# Antibody Fv variants against an acylphosphatase

The target, a Bacteroidota/Chlorobiota group acylphosphatase: MSIVNAKIVVSGSVQGVGYRWFADRIARKHELYGFVENRPDGTVFLEVEGERKAVEECVKDLKTGPRSASVTNVAVEWGPPHHLFIAFKIKA

The starting Fv, numbered sequentially along each chain: VH: EVQLQESGPSLVKPSQTLSLTCSVTGDSDGGDEWSWIRKFPGNKLEYMGYIDDDGDTTYHPSLKSRISITRDTSKNQHYLQLSSVTTEDTATYYCANGPGDYWGEGTLVTVSA VL: DIVLTQSPATLSVTPGDSVSLSCRASQSVKAYAHWYQQKSHESPRLLIKYLLELDSGIPSRFSGSGSGTDFTLSINSVETEDFGMYFCQQYKSEPHTFGGGTKLEIK

In silico complex, binder last:
Amino acid sequence: MSIVNAKIVVSGSVQGVGYRWFADRIARKHELYGFVENRPDGTVFLEVEGERKAVEECVKDLKTGPRSASVTNVAVEWGPPHHLFIAFKIKA
Amino acid sequence: EVQLQESGPSLVKPSQTLSLTCSVTGDSDGGDEWSWIRKFPGNKLEYMGYIDDDGDTTYHPSLKSRISITRDTSKNQHYLQLSSVTTEDTATYYCANGPGDYWGEGTLVTVSA
Amino acid sequence: DIVLTQSPATLSVTPGDSVSLSCRASQSVKAYAHWYQQKSHESPRLLIKYLLELDSGIPSRFSGSGSGTDFTLSINSVETEDFGMYFCQQYKSEPHTFGGGTKLEIK
Repeated sequence: MSIVNAKIVVSGSVQGVGYRWFADRIARKHELYGFVENRPDGTVFLEVEGERKAVEECVKDLKTGPRSASVTNVAVEWGPPHHLFIAFKIKA
Repeated sequence: EVQLQESGPSLVKPSQTLSLTCSVTGDSDGGDEWSWIRKFPGNKLEYMGYIDDDGDTTYHPSLKSRISITRDTSKNQHYLQLSSVTTEDTATYYCANGPGDYWGEGTLVTVSA
Repeated sequence: DIVLTQSPATLSVTPGDSVSLSCRASQSVKAYAHWYQQKSHESPRLLIKYLLELDSGIPSRFSGSGSGTDFTLSINSVETEDFGMYFCQQYKSEPHTFGGGTKLEIK
């Protein structure tokens, strides 16, 4: 059982489709900490911390996305935990 | 910024169905969780339920047999129906986004014979 | 269901007083809880997110503390515009629930 950090970039038609709220539900379901934000290049960025298996399941859910999204790629950068977060948050 | 406005009848008779509409305007990032919350006389708040982007709903267990939340994305509206109302359903009804980031103005609905 | 118990039910104060409002959860909500203010004839307003983070535009005299099962909303030097109802809410578990509220009123 190990805690990991993951930086996740989701590409596709993923902004303006409720992706950040979807990510919030998924992160809370898997008991993950971190945040999600829209980026100027049209991607959705997440940084999450939690148990490795929970993060892996989160990534699987993110590849599906909400019904209105069209996810073309989910890039994951794994790393050691930094213990930065006390909740999962949606950044404006 | 998101603005929400409730509309519907202010008086409903017992045993009828309460129907309310929430109209959403403004820039909401295209999709959100849309919720209904009510405030009873005596200042008690109850989170009734919500509908998400996929059209999936989650309802308060005590209301599950009587509540329906639906949406029309083309009109930017979502709807509350509460069947078989009693005087105990008299409350101010609010639509809201997510857990309560933005709230509508609220509409008082009185259930009375 | 996670029950939120707010105390006191009513708090009578003079402008300039500093106050603390309590919310206690029947189970840990971690940080998935908010504080709302509702003034007379207005809709609720989000005040503090995640128990600790002031929402945009909220005066710095408001602050939140606590986590898990015990949370506090503090107002340093109450102003006349602060009188009204205050509610805590958890959304860690469904159904999402609210506390019973604390009425902050002028003495």

All structures and effects on binding described here were computed predictions, not measurements.

## Light tyrosine 91 to isoleucine

The starting design had no reliable placement, so light Tyr91, in CDR-L3, had no assignable contacts. With isoleucine, the binder was predicted to bind more avidly, and this variant became the parent.

Light Ile91 hydrogen-bonded through its backbone to the target's Arg28. The smaller side chain may have helped the loop settle against that helix.

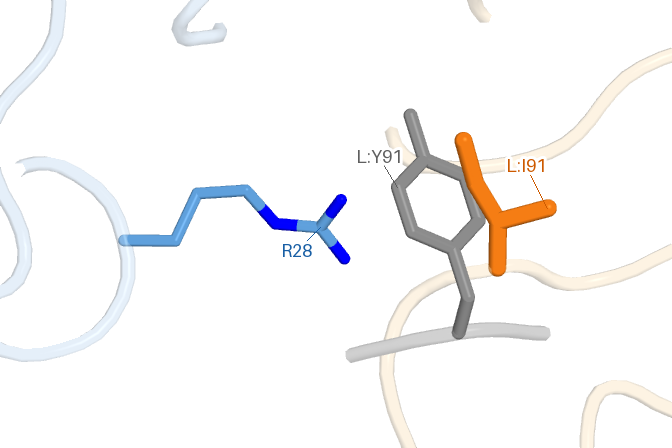
Light tyrosine 91 to isoleucine beside target Arg28, with the old side chain gray, the new one orange and the target blue. Throughout, dashed lines are the polar contacts of just the one model drawn; the text follows the consensus of the predictions, so the two can differ.

## Heavy tyrosine 50 to leucine, heavy aspartate 54 to glycine, light tyrosine 50 to arginine

Heavy Tyr50 had no stable contact, heavy Asp54 hydrogen-bonded to target Arg67 and Ser68, and light Tyr50 lay against target Lys89. The substitutions brought a large predicted loss in affinity, and the parent stayed.

No dependable pose remained. Losing the aspartate's bonds or placing arginine beside a lysine could each have contributed.

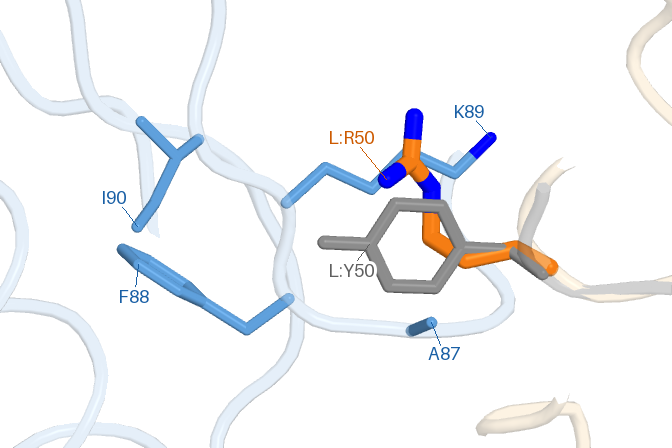
Light tyrosine 50 to arginine, overlaid on the earlier pose, with target Ala87 to Ile90.

## Light glutamate 53 to aspartate

Light Glu53, in CDR-L2, formed a salt bridge with target Lys89. The aspartate variant was predicted to bind more tightly and became the parent.

The bridge survived, and light Tyr50 gained a hydrogen bond to the backbone of target Ile90. The shorter acid probably let the loop sit closer to this strand.

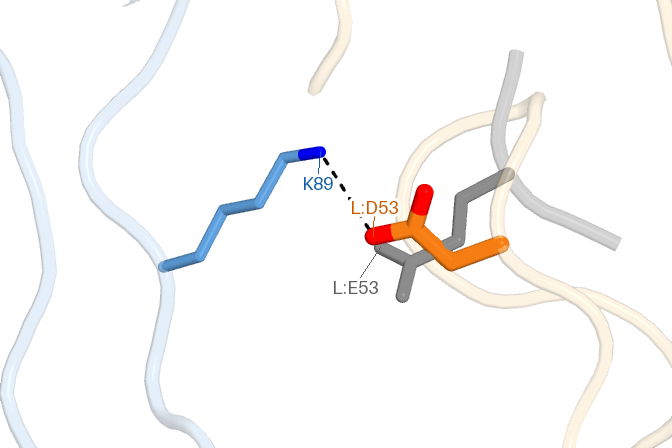
Light glutamate 53 to aspartate, with target Lys89.

## Light tyrosine 32 to aspartate, light isoleucine 91 to tryptophan

Light Tyr32 rested on target Arg28 and Ala87 and hydrogen-bonded to the target's Phe88 backbone, while light Ile91 bonded to Arg28. Modelled binding was much weaker, so neither substitution was kept.

Light Asp32 paired with target Arg28, and light Trp91 met target Trp21. These contacts apparently could not replace a tyrosine spanning helix and strand, though the tryptophan's bulk may also have hurt.

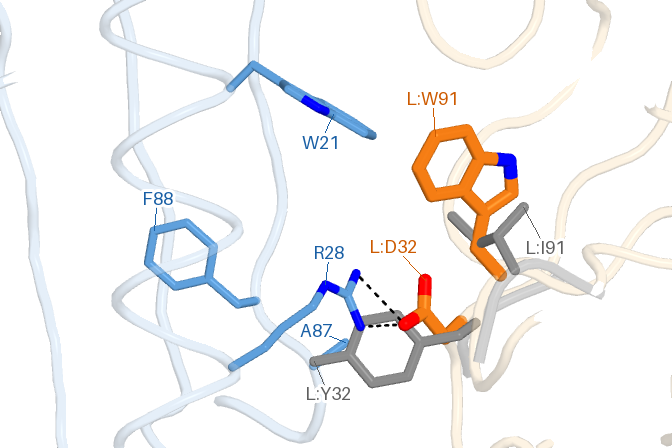
Light tyrosine 32 to aspartate and isoleucine 91 to tryptophan, with target Trp21, Arg28, Ala87 and Phe88.

## Light tyrosine 50 to tryptophan

Light Tyr50 touched target Lys89 and bonded to the target's Ile90 backbone. The substitution decreased predicted affinity and was dropped.

The binder adopted a different pose, with light Trp50 against target Ile3, Pro81 and Leu84. A larger ring lacking the hydroxyl probably fitted the original site poorly.

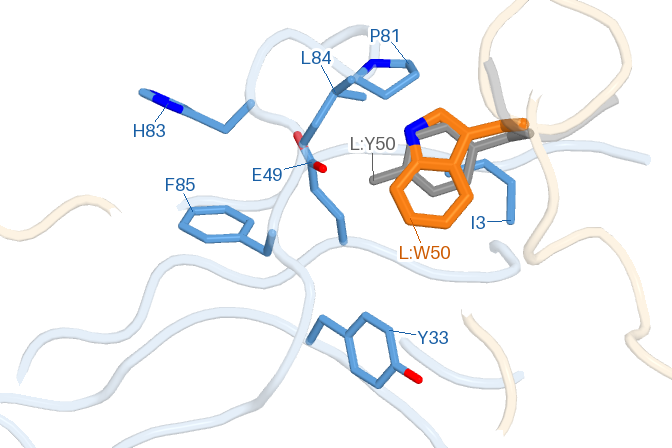
Light tyrosine 50 to tryptophan, with the old binder overlaid on the new pose near target Ile3, Pro81 and Leu84.

## Heavy glycine 98 to leucine

Heavy Gly98, in CDR-H3, only grazed target Trp21. The prediction showed essentially no change from the parent, which was retained.

Heavy Leu98 found no lasting contact, and heavy Glu33 lost its salt bridge to target Arg25, suggesting that this bridge contributed little.

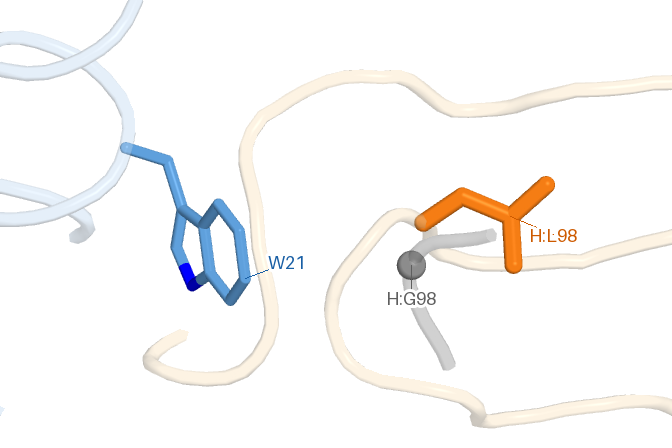
Heavy glycine 98 to leucine, with target Trp21.

## Light aspartate 53 to glycine

Light Asp53 paired with target Lys89. With glycine, the binder was expected to bind less avidly, so aspartate stayed.

Light Gly53 made no stable contact and the pose changed. The charge pair had likely helped hold the light chain in place.

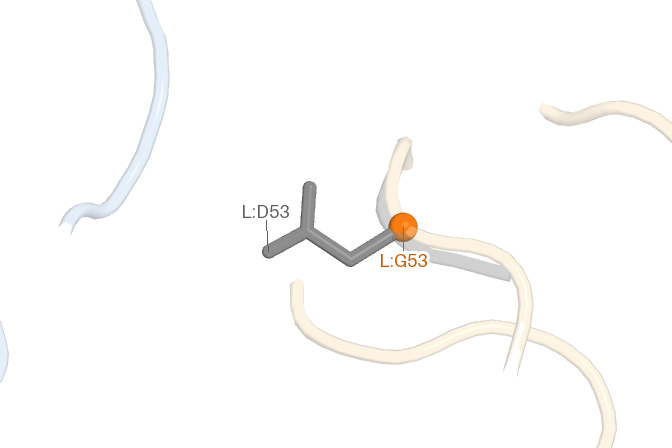
Light aspartate 53 to glycine, with the old binder overlaid on the new pose.

## Heavy glutamate 33 to proline, light histidine 96 to tyrosine

Heavy Glu33 lay against target Trp21 and bridged to target Arg25, while light His96 had no steady contact. The pair gave a large predicted gain in affinity and was carried forward.

Heavy Pro33 kept the Trp21 contact without the bridge, and light Tyr96 brushed the same ring. Heavy Tyr50 now also met Trp21, and heavy Asp29 paired with target Arg20. A less polar setting plausibly suited the tryptophan, but neither substitution could be credited alone.

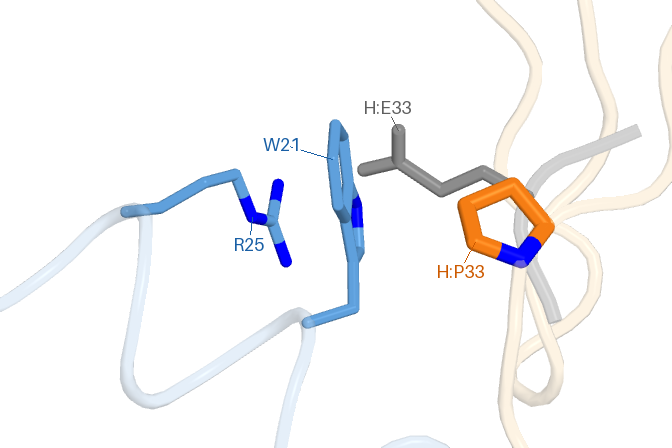
Heavy glutamate 33 to proline, with target Trp21 and Arg25.

## Light isoleucine 91 to tyrosine

Light Ile91 still made its backbone bond to target Arg28. The tyrosine variant was predicted to bind less tightly and was set aside.

Light Tyr91 kept the bond and added packing on Arg28. Heavy Asp32 and Pro99 reached target Trp21, but heavy Tyr50 left it, and heavy Asp53 and Asp54 lost bonds to the target's Gly18 and Ser68 backbones. The ring seemingly shifted the heavy chain's fit.

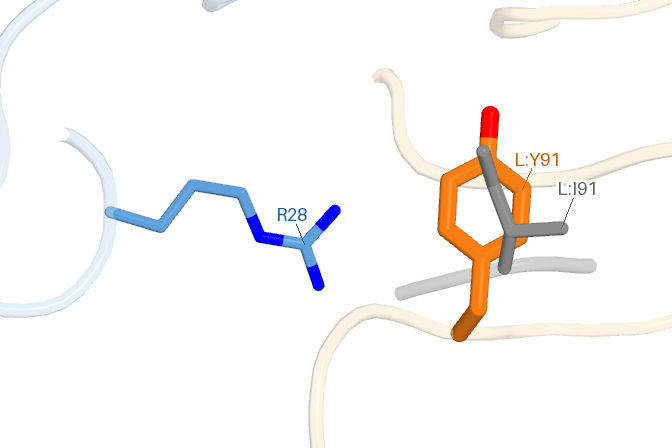
Light isoleucine 91 to tyrosine, with target Arg28.

## Heavy tyrosine 50 to arginine

Heavy Tyr50, in CDR-H2, rested on target Trp21. Computed binding was weaker with arginine, and the parent stood.

Heavy Arg50 sat near target Arg25, where like charges probably repelled. Heavy Asp53 also lost its hold on target Val17 and Gly18, although heavy Asp32 and Pro99 picked up Trp21.

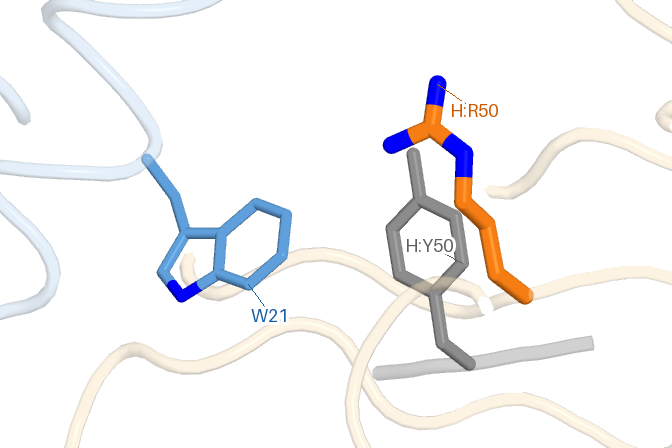
Heavy tyrosine 50 to arginine, with target Trp21.

## Heavy glycine 30 to aspartate, light alanine 33 to leucine, light leucine 51 to methionine

Heavy Gly30 made a backbone hydrogen bond to target Arg20, and neither light residue had a stable contact. Together the substitutions increased predicted affinity, giving a new parent.

Heavy Asp30 formed a salt bridge with Arg20 and hydrogen bonds to target Gly16, Gly18 and Asn38, while heavy Asp53 and Asp54 each lost a bond. Light Leu33 stayed off the target, light Met51 grazed target Ile86, and light Leu52 now leaned on it. Either chain could have supplied the gain.

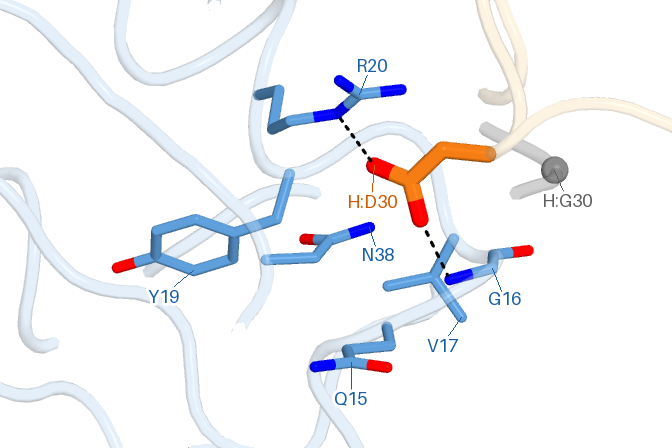
Heavy glycine 30 to aspartate, with target Gly16, Arg20 and Asn38.

## Light isoleucine 91 to tyrosine, light tyrosine 96 to histidine

Light Ile91 bonded to target Arg28, and light Tyr96 lightly touched target Trp21, Arg25 and Arg28. Restoring the starting residues was a predicted regression, so the parent remained.

Light Tyr91 again bonded to and lay against Arg28, light His96 lost contact, and light Glu94 lost its bridge to Arg25. Since tyrosine 91 had already hurt alone, the histidine's share was unclear.

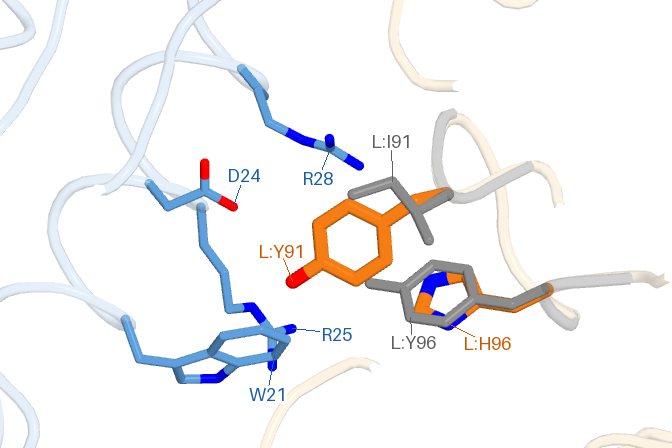
Light isoleucine 91 to tyrosine and tyrosine 96 to histidine, with target Trp21, Asp24, Arg25 and Arg28.

## Heavy aspartate 30 to serine, heavy proline 33 to aspartate

Heavy Asp30 held its network around target Arg20, and heavy Pro33 sat on target Trp21. The binder was expected to bind less avidly, and both substitutions were discarded.

Heavy Ser30 merely brushed target Gly16. Heavy Asp33 still met Trp21 and, like heavy Asp52, paired with target Arg25, but light Glu94 lost that partner and heavy Tyr50 left Trp21. Returning an acid beside the tryptophan may have been costly, though it was not tested alone.

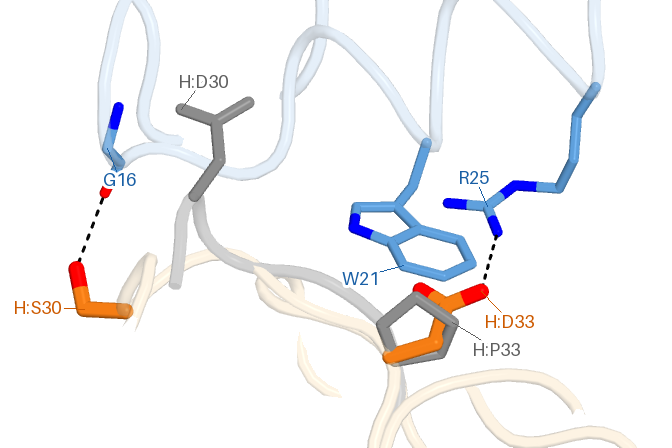
Heavy aspartate 30 to serine and proline 33 to aspartate, with the old binder overlaid on the new pose near target Gly16, Trp21 and Arg25.

## Heavy glycine 31 to threonine, light tyrosine 50 to leucine, light methionine 51 to valine

Heavy Gly31 skimmed target Gly16 and Gly18, light Tyr50 engaged target Lys89 and Ile90, and light Met51 grazed target Ile86. Predicted affinity fell sharply, and the parent was kept.

Heavy Thr31 met target Arg20, and light Val51 lost contact. Light Leu50 still touched Lys89 but lacked a hydroxyl for the Ile90 backbone, one plausible cause among the three changes.

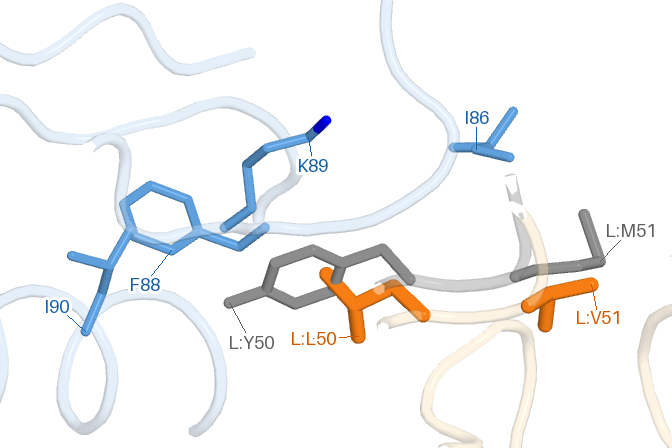
Light tyrosine 50 to leucine and methionine 51 to valine, with target Ile86, Phe88, Lys89 and Ile90.

## Heavy aspartate 30 to tyrosine, heavy glycine 31 to asparagine

Heavy Asp30 bonded to target Gly16, Gly18, Arg20 and Asn38, with heavy Gly31 just touching the two glycines. This variant was predicted to bind about as tightly as the parent and did not replace it.

Heavy Tyr30 made no steady contact, but heavy Asn31 and Asp53 bonded to the target's Gly16 and Gly18 backbones respectively, perhaps compensating.

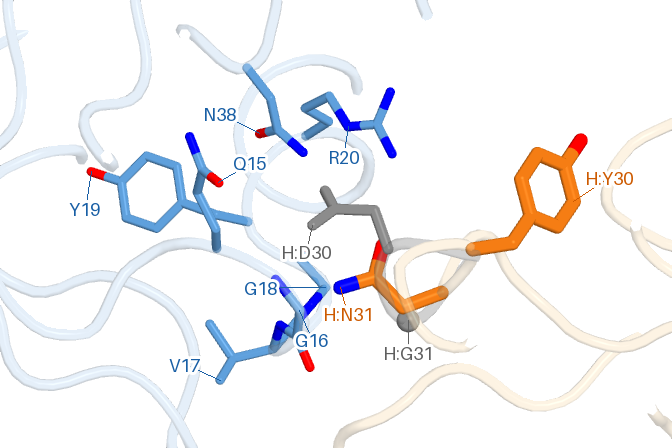
Heavy aspartate 30 to tyrosine and glycine 31 to asparagine, with target Gln15 to Arg20 and Asn38.

## Heavy aspartate 30 to tryptophan

Here heavy Asp30, with its contacts around target Arg20, was replaced alone. Modelled binding was about the same, and the parent stayed.

Heavy Trp30 reached target Ala92, while heavy Asp29 and Asp53 gained hydrogen bonds to target Arg20 and Gly18 respectively. Despite its many contacts, the aspartate appeared replaceable.

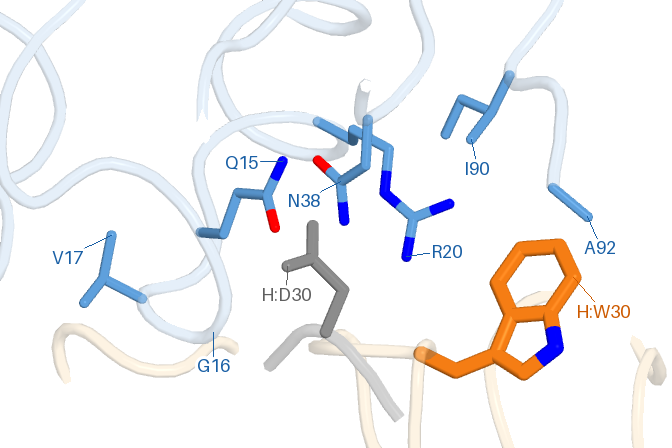
Heavy aspartate 30 to tryptophan, with target Gly16, Arg20, Asn38 and Ala92.

## What the predictions favored

The best design carried heavy Asp30 and Pro33 with light Leu33, Met51, Asp53, Ile91 and Tyr96. It had a confidently modelled interface and far better predicted binding than the start.

Its sequence: VH: EVQLQESGPSLVKPSQTLSLTCSVTGDSDDGDPWSWIRKFPGNKLEYMGYIDDDGDTTYHPSLKSRISITRDTSKNQHYLQLSSVTTEDTATYYCANGPGDYWGEGTLVTVSA VL: DIVLTQSPATLSVTPGDSVSLSCRASQSVKAYLHWYQQKSHESPRLLIKYMLDLDSGIPSRFSGSGSGTDFTLSINSVETEDFGMYFCQQIKSEPYTFGGGTKLEIK

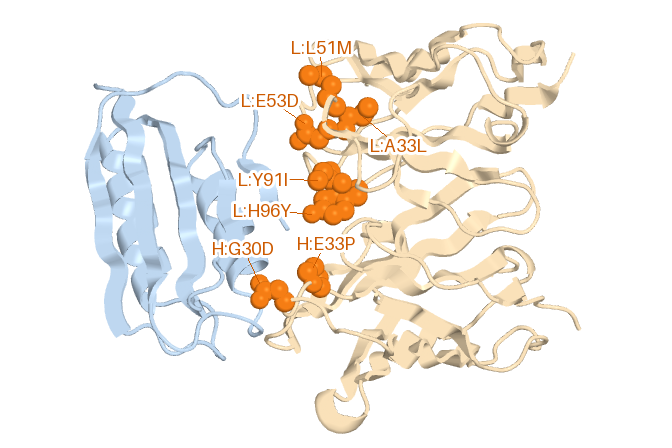
The final complex, with the target pale blue, the binder pale orange and side chains differing from the start as orange spheres.

Along the target's Phe88 to Ile90 strand, the predictions favored tyrosines at light 32 and 50, able both to pack and to hydrogen-bond to backbone, and a short acid at light 53 facing Lys89. Near target Arg28, they preferred isoleucine at light 91 over an aromatic ring. Around target Trp21, they favored uncharged rings: heavy Pro33 and Tyr50, with light Tyr96 nearby.

Acids met the target's arginines, with heavy Asp29 and Asp30 at Arg20, heavy Asp54 and Asp56 at Arg67, and light Glu94 at Arg25, although heavy 30 tolerated large aromatics. The predictions argued against placing positive charge near target Arg25, removing the acid at target Lys89, or giving up packing for an extra salt bridge.